# Tuning an antibody Fv against head decoration protein D

The target is bacteriophage lambda head decoration protein D, from Bacillota.

Target sequence: MFLKKKQTYQNDPSFISSYHSISRTRTATQDMGKEIGGKIILKAGSVYPANDETAEGIVVNDVDLTNGGYPVAVLVEGYVYEDRLPEEVTPEAKAVLKEIKFEAYNHGGE

Starting Fv, numbered sequentially along each chain: VH: EVQLVESGGGLVQPGGSLRLSCAASGFTIKYYDMSWVRQAPGKGPEWVANINYKDGSTHYVDSVKGRFTISRDNAKNSLYLQMNSLRAEDTAVYYCARMHPNPAARPYWGQGTLVTVSS VL: DIQMTQSPSSLSASVGDRVTVTCRASEFIIFNLNWYQQKPGKAPKVLIYAASNLYSGVPSRFSGSGSGTDFTLTISSLQPEDFATYYCQQLKRPPFTFGQGTKLEIK

All structures and effects on binding described here are computed, not measured.

## Heavy-chain M99G and light-chain I30L

What follows from removing a CDR-H3 side chain and reshaping one in CDR-L1?

Result: Predicted affinity increases, and this candidate becomes the current lead. Heavy-chain position 99 has no stable target contact either way, while light-chain L30 only grazes target E35 and I40, where isoleucine rested against E35. Heavy-chain V2 and R106 gain packing with target E53 and T54, so glycine may help indirectly, although neither mutation is tested alone.

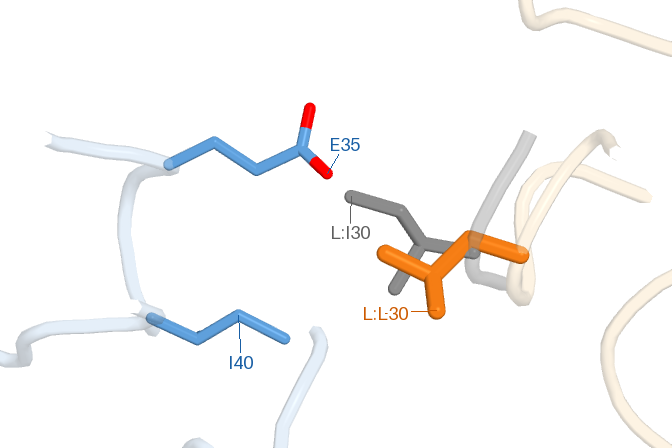
Light-chain I30L near target E35 and I40, with the old side chain gray, the new one orange and target residues blue. Dashes in these pictures mark polar contacts in a single prediction; the description keeps to bonds found in a majority of the models.

## Heavy-chain Y31W and Y108R

How do a larger CDR-H1 ring and a positive CDR-H3 charge fare?

Result: The calculation disfavors them. Heavy-chain W31 still covers target E88, T90 and P91, and heavy-chain R108 turns a hydrogen bond with target E53 into a salt bridge. Packing lost elsewhere, at target P91 and T54, may outweigh that charge pair.

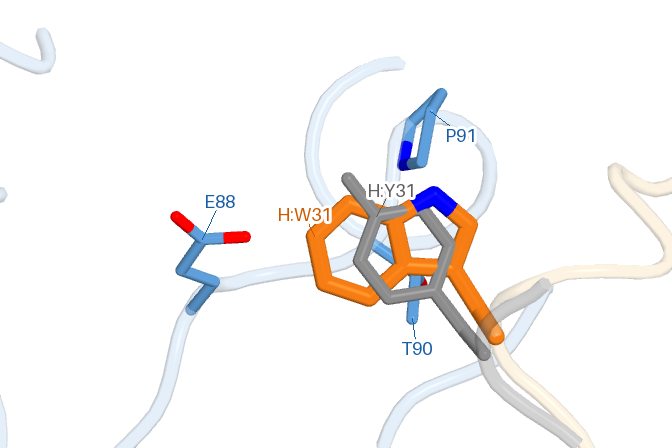
Heavy-chain Y31W beside target E88, T90 and P91.

## Heavy-chain Y32K and light-chain N53R

What do positive charges in CDR-H1 and CDR-L2 do?

Result: Predicted affinity decreases sharply. In the current lead, heavy-chain Y32 lies against target D52 and E92 and hydrogen-bonds to E92 and the N51 backbone, while light-chain N53 bonds to target D31. The candidate cannot be placed reliably, so its contacts are unknown.

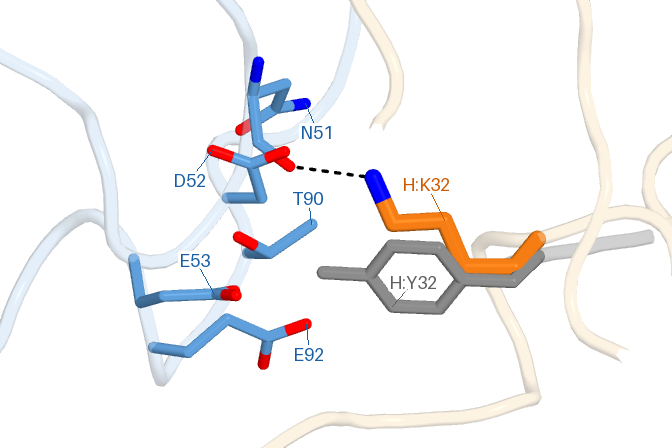
Heavy-chain Y32K with target N51, D52 and E92.

## Heavy-chain Y32G and light-chain N53R

What if glycine accompanies the same arginine?

Result: This is predicted to impair binding severely. Light-chain R53 forms a salt bridge with target D31 and a hydrogen bond with T29. However, heavy-chain G32 loses the tyrosine's contacts, and its neighbors lose packing with target P91 and E92, suggesting that the ring anchors CDR-H1.

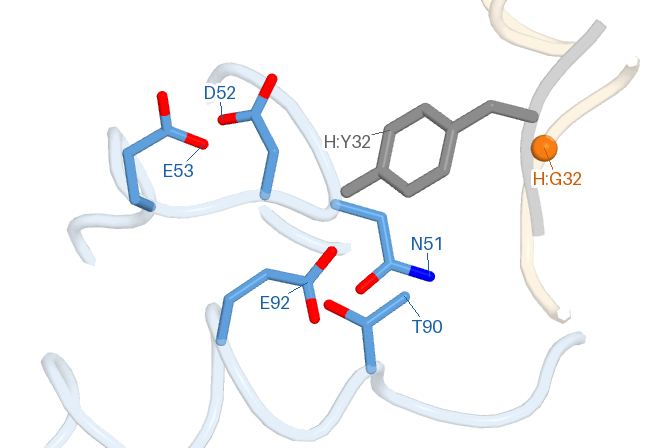
Heavy-chain Y32G with target N51, D52 and E92.

## Heavy-chain Y31R, Y32N and R106I, and light-chain F31N

What happens when three aromatics turn polar and a CDR-H3 arginine turns hydrophobic?

Result: The candidate is strongly disfavored by the calculation. No dependable pose emerges, but the mutations remove both CDR-H1 tyrosines, the light-chain ring against target Q30 and D31, and the charge paired with target E53.

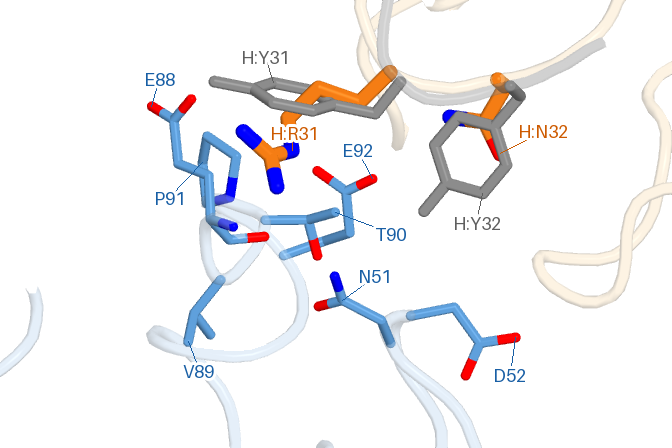
Heavy-chain Y32N and Y31R, overlaid on the current lead's pose, near target D52, E88 and E92.

## Heavy-chain N102I and R106L

Does a more hydrophobic CDR-H3 suit this surface?

Result: Predicted affinity decreases. Heavy-chain I102 gains contact with target M32, but heavy-chain L106 gives up arginine's interactions with target D52, E53 and T54. Leucine is probably a poor partner for that acidic loop.

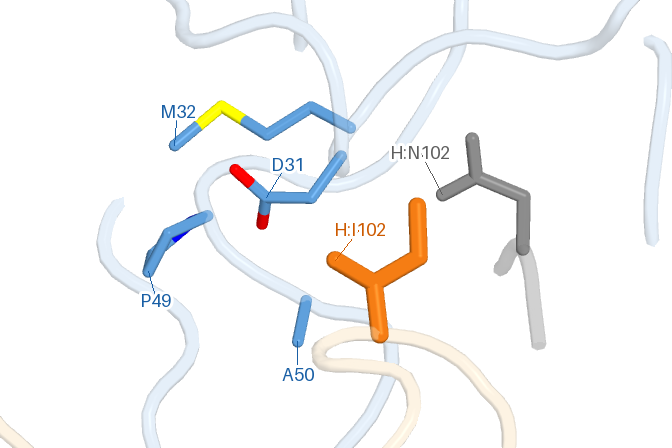
Heavy-chain N102I near target D31 and M32, with the earlier binder overlaid on the new pose.

## Heavy-chain R106K and light-chain N53H

How does lysine fare at that CDR-H3 position, alongside a CDR-L2 histidine?

Result: Predicted affinity is essentially unchanged, and the current lead stays. Heavy-chain K106 keeps the backbone hydrogen bond to target D52 and packing with T54, but not the E53 salt bridge. Light-chain H53 still bonds to target D31. Gains around target D31 and M32 may balance the losses, which include the bond to target N51.

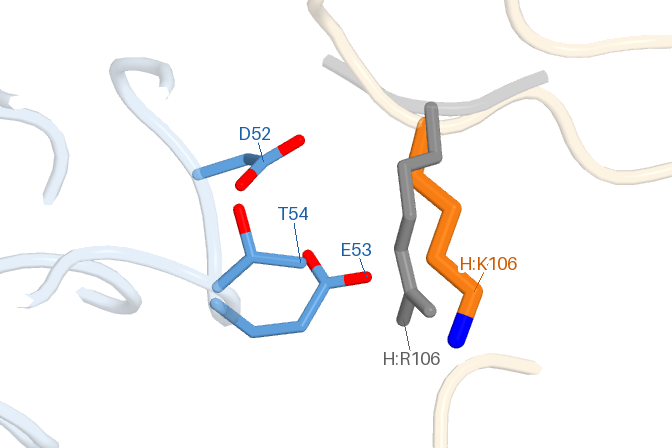
Heavy-chain R106K beside target D52, E53 and T54.

## Heavy-chain Y31K, N102W and P103R, and light-chain K92H

What comes of enlarging CDR-H3 side chains while redistributing charge?

Result: The calculation heavily disfavors this set. It removes a CDR-H1 ring and the CDR-L3 lysine paired with target E35, but without a trustworthy pose the cause stays open.

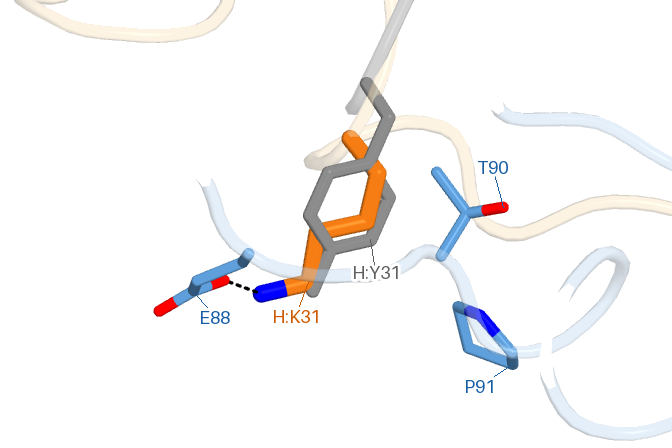
Heavy-chain Y31K with target E88, T90 and P91.

## Heavy-chain F27H and R98G

What do a more polar CDR-H1 ring and a glycine at the base of CDR-H3 change?

Result: They are predicted to impair binding. Heavy-chain H27 only brushes target E92, where phenylalanine packed, and heavy-chain G98 loses the salt bridges to target D52 and E53. New contacts elsewhere in CDR-H3 apparently cannot compensate.

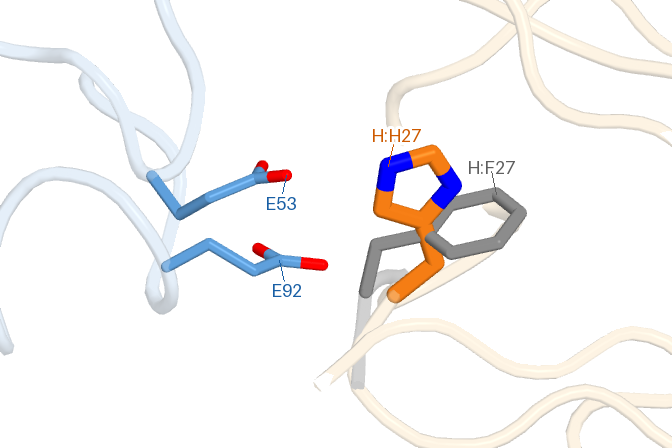
Heavy-chain F27H near target E53 and E92.

## Heavy-chain F27H and Y32F

What if that histidine is paired with removal of a tyrosine hydroxyl?

Result: Predicted affinity decreases steeply. Heavy-chain H27 packs against target E92 this time. Heavy-chain F32 still meets target D52 but cannot hydrogen-bond to N51 or E92, which suggests that the hydroxyl matters.

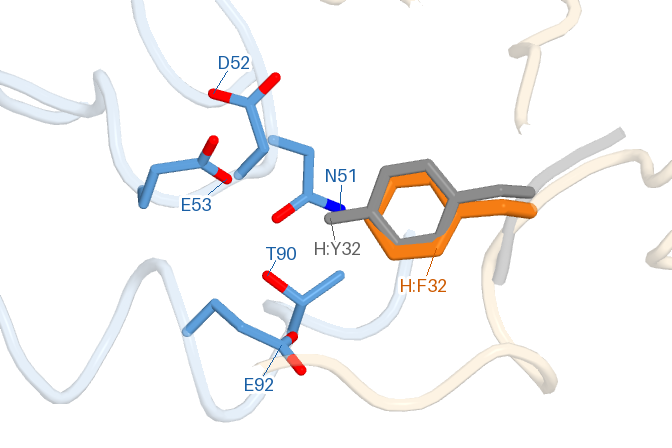
Heavy-chain Y32F with target N51, D52 and E92.

## Light-chain N32K and K92R

How do a CDR-L1 lysine and a CDR-L3 arginine fare together?

Result: They are predicted to improve binding, and both join the current lead. Light-chain K32 forms a salt bridge with target E35, where asparagine had no lasting contact, and light-chain R92 preserves the existing bridge. A second positive partner for this glutamate plausibly outweighs the lost bond between heavy-chain Y32 and target N51.

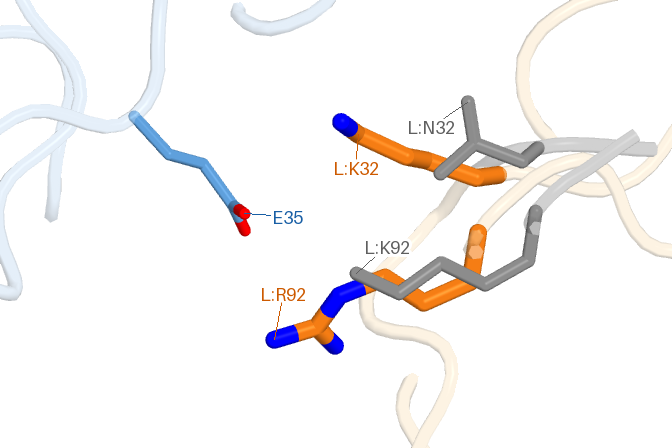
Light-chain K92R and N32K beside target E35.

## Heavy-chain K30H and Y32H

What do two histidines do in CDR-H1?

Result: The pair is strongly disfavored by the calculation. Heavy-chain position 30 has no stable contact before or after. Heavy-chain H32 keeps the hydrogen bond to target E92 but loses packing with D52, T90 and E92, so that bond alone seems insufficient.

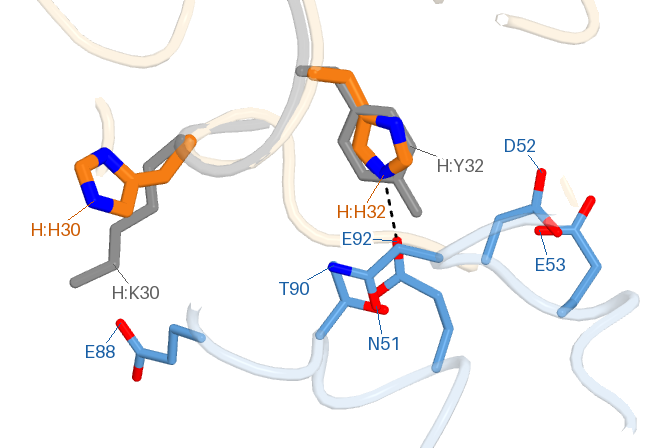
Heavy-chain Y32H and K30H near target D52, T90 and E92.

## Heavy-chain Y32L and Y53F, and light-chain F31Y and Y49S

What follows from replacing three tyrosines and introducing another?

Result: Predicted affinity decreases greatly. The new contacts cannot be modelled reliably. The heavy-chain mutations remove hydroxyls that bond to target E92 and E87, whereas light-chain Y49, in the framework, only skims target D31 in the current lead.

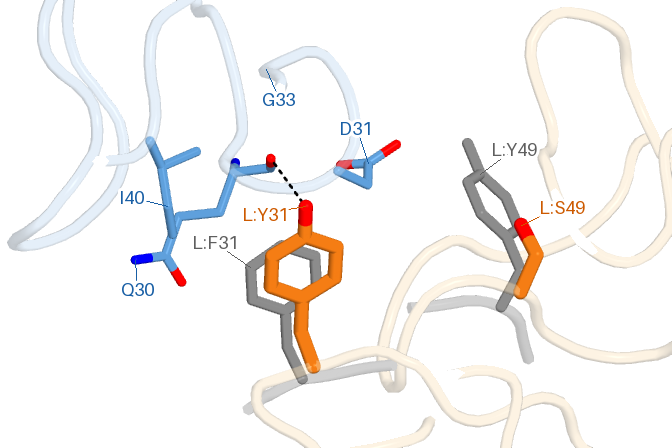
Light-chain F31Y and Y49S near target Q30, D31 and I40.

## Heavy-chain F27M, Y32F, R98N and N102V

How does altering CDR-H1 and CDR-H3 together turn out?

Result: It is predicted to impair binding severely. The pose is uncertain, but losing both the hydroxyl that bonds to target E92 and the charge facing target D52 and E53 is a plausible cause.

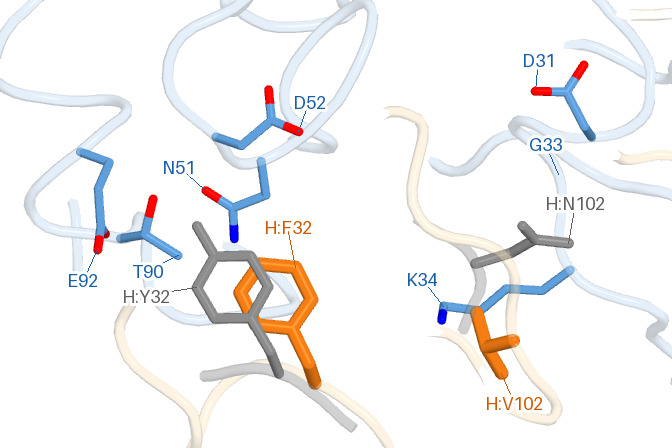
Heavy-chain Y32F and N102V with target D31, G33, D52 and E92.

## Heavy-chain G26R, Y31K and N102G, and light-chain L30I

What if CDR-H1 gains charge, CDR-H3 gains a glycine and CDR-L1 regains its isoleucine?

Result: The calculation strongly disfavors the combination and finds no convincing pose. Heavy-chain G26 and N102 make only glancing contact in the current lead, so suspicion falls more on losing heavy-chain Y31, or light-chain L30, which now rests against target E35 and I40.

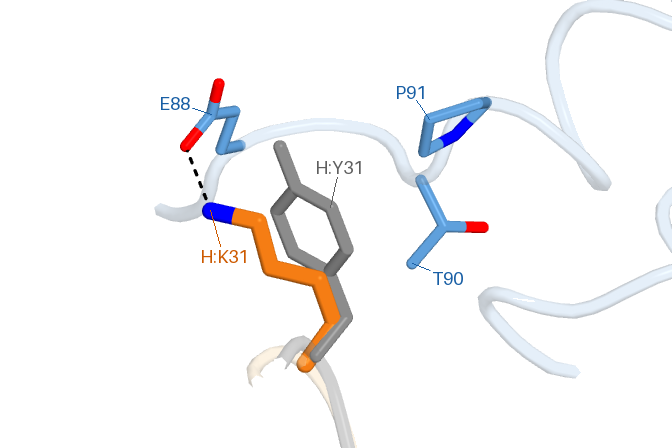
Heavy-chain Y31K beside target E88, T90 and P91.

## Heavy-chain Y31N and Y53K

How do asparagine and lysine compare with tyrosines in CDR-H1 and CDR-H2?

Result: Predicted affinity decreases. Heavy-chain N31 retains packing with target T90 but not E88 or P91. Heavy-chain K53 hardly reaches target E87, to which tyrosine hydrogen-bonded, and heavy-chain K54 loses its salt bridge there. Opposite charge seems to need suitable geometry too.

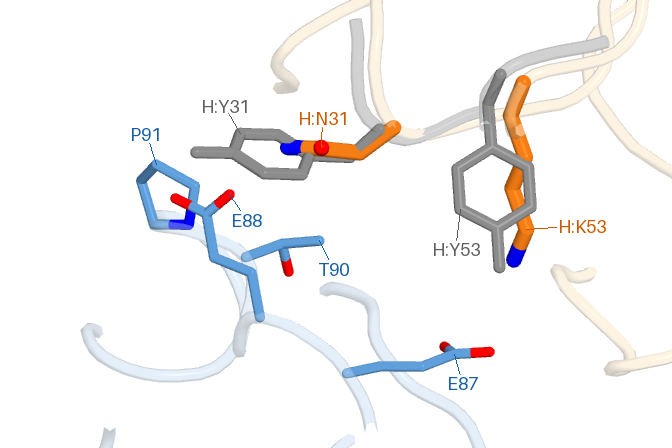
Heavy-chain Y31N and Y53K near target E87, E88, T90 and P91.

## Heavy-chain F27R and Y31F

What comes of adding a charge and removing a hydroxyl in CDR-H1?

Result: A large decrease in affinity is predicted. The original rings lie against target E88, T90, P91 and E92. With no reliable pose for the candidate, contacts cannot explain the drop.

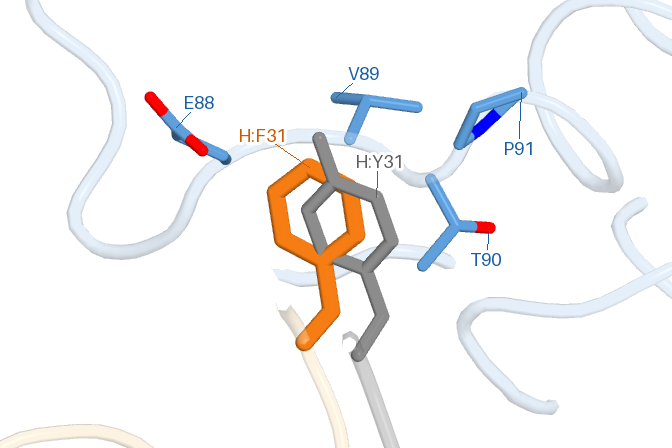
Heavy-chain Y31F with target E88, T90 and P91.

## Heavy-chain F27S, N102Q and Y108F, and light-chain N53Q

How do a CDR-H1 serine, two longer amides and a CDR-H3 phenylalanine fare?

Result: The calculation favors this candidate, which becomes the current lead. Heavy-chain S27 replaces packing against target E92 with a hydrogen bond, and heavy-chain Q102 reaches far enough to bond to the target M32 backbone. Light-chain Q53 trades a bond to target D31 for packing with T29, while heavy-chain position 108 has no stable contact either way. Heavy-chain Y32 also regains its bond to target N51. The added hydrogen bonds may explain the gain, but no single mutation can be credited.

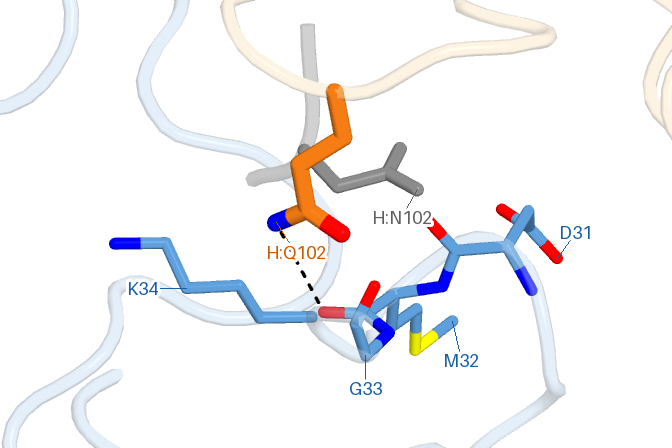
Heavy-chain N102Q near target D31, M32 and G33.

## The final design

The best design carries heavy-chain F27S, M99G, N102Q and Y108F, and light-chain I30L, N32K, N53Q and K92R. Its predicted binding is far better than that of the starting Fv, and its interface is modelled with moderate confidence.

Final sequence: VH: EVQLVESGGGLVQPGGSLRLSCAASGSTIKYYDMSWVRQAPGKGPEWVANINYKDGSTHYVDSVKGRFTISRDNAKNSLYLQMNSLRAEDTAVYYCARGHPQPAARPFWGQGTLVTVSS VL: DIQMTQSPSSLSASVGDRVTVTCRASEFILFKLNWYQQKPGKAPKVLIYAASQLYSGVPSRFSGSGSGTDFTLTISSLQPEDFATYYCQQLRRPPFTFGQGTKLEIK

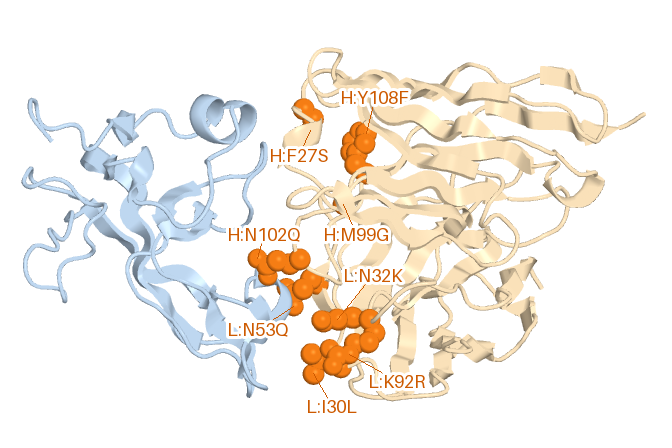
The final complex, with the target pale blue, the binder pale orange and side chains that differ from the start as orange spheres.

## What this target wants from a binder

The predictions favor tyrosines and well-placed positive charges against this acidic surface. Heavy-chain Y32 appears central, offering both a ring and a hydroxyl to the patch formed by target N51, D52 and E92. Every candidate replacing it is strongly disfavored, although each carries other mutations. Favored designs also keep heavy-chain Y31 over target E88, T90 and P91, heavy-chain Y53 at target E87, and light-chain F31 against target Q30, D31 and I40.

Positive side chains fit at heavy-chain 98 and 106, facing target D52 and E53, at heavy-chain 54, facing target E87, and at light-chain 32 and 92, facing target E35. Neutral hydrogen-bond donors suit heavy-chain 27 and 28, beside target E92, and heavy-chain 102, beside the target M32 backbone.

The predictions argue against trading heavy-chain Y31, Y32 or Y53 for extra charge, and against replacing heavy-chain R98 or R106 with uncharged residues.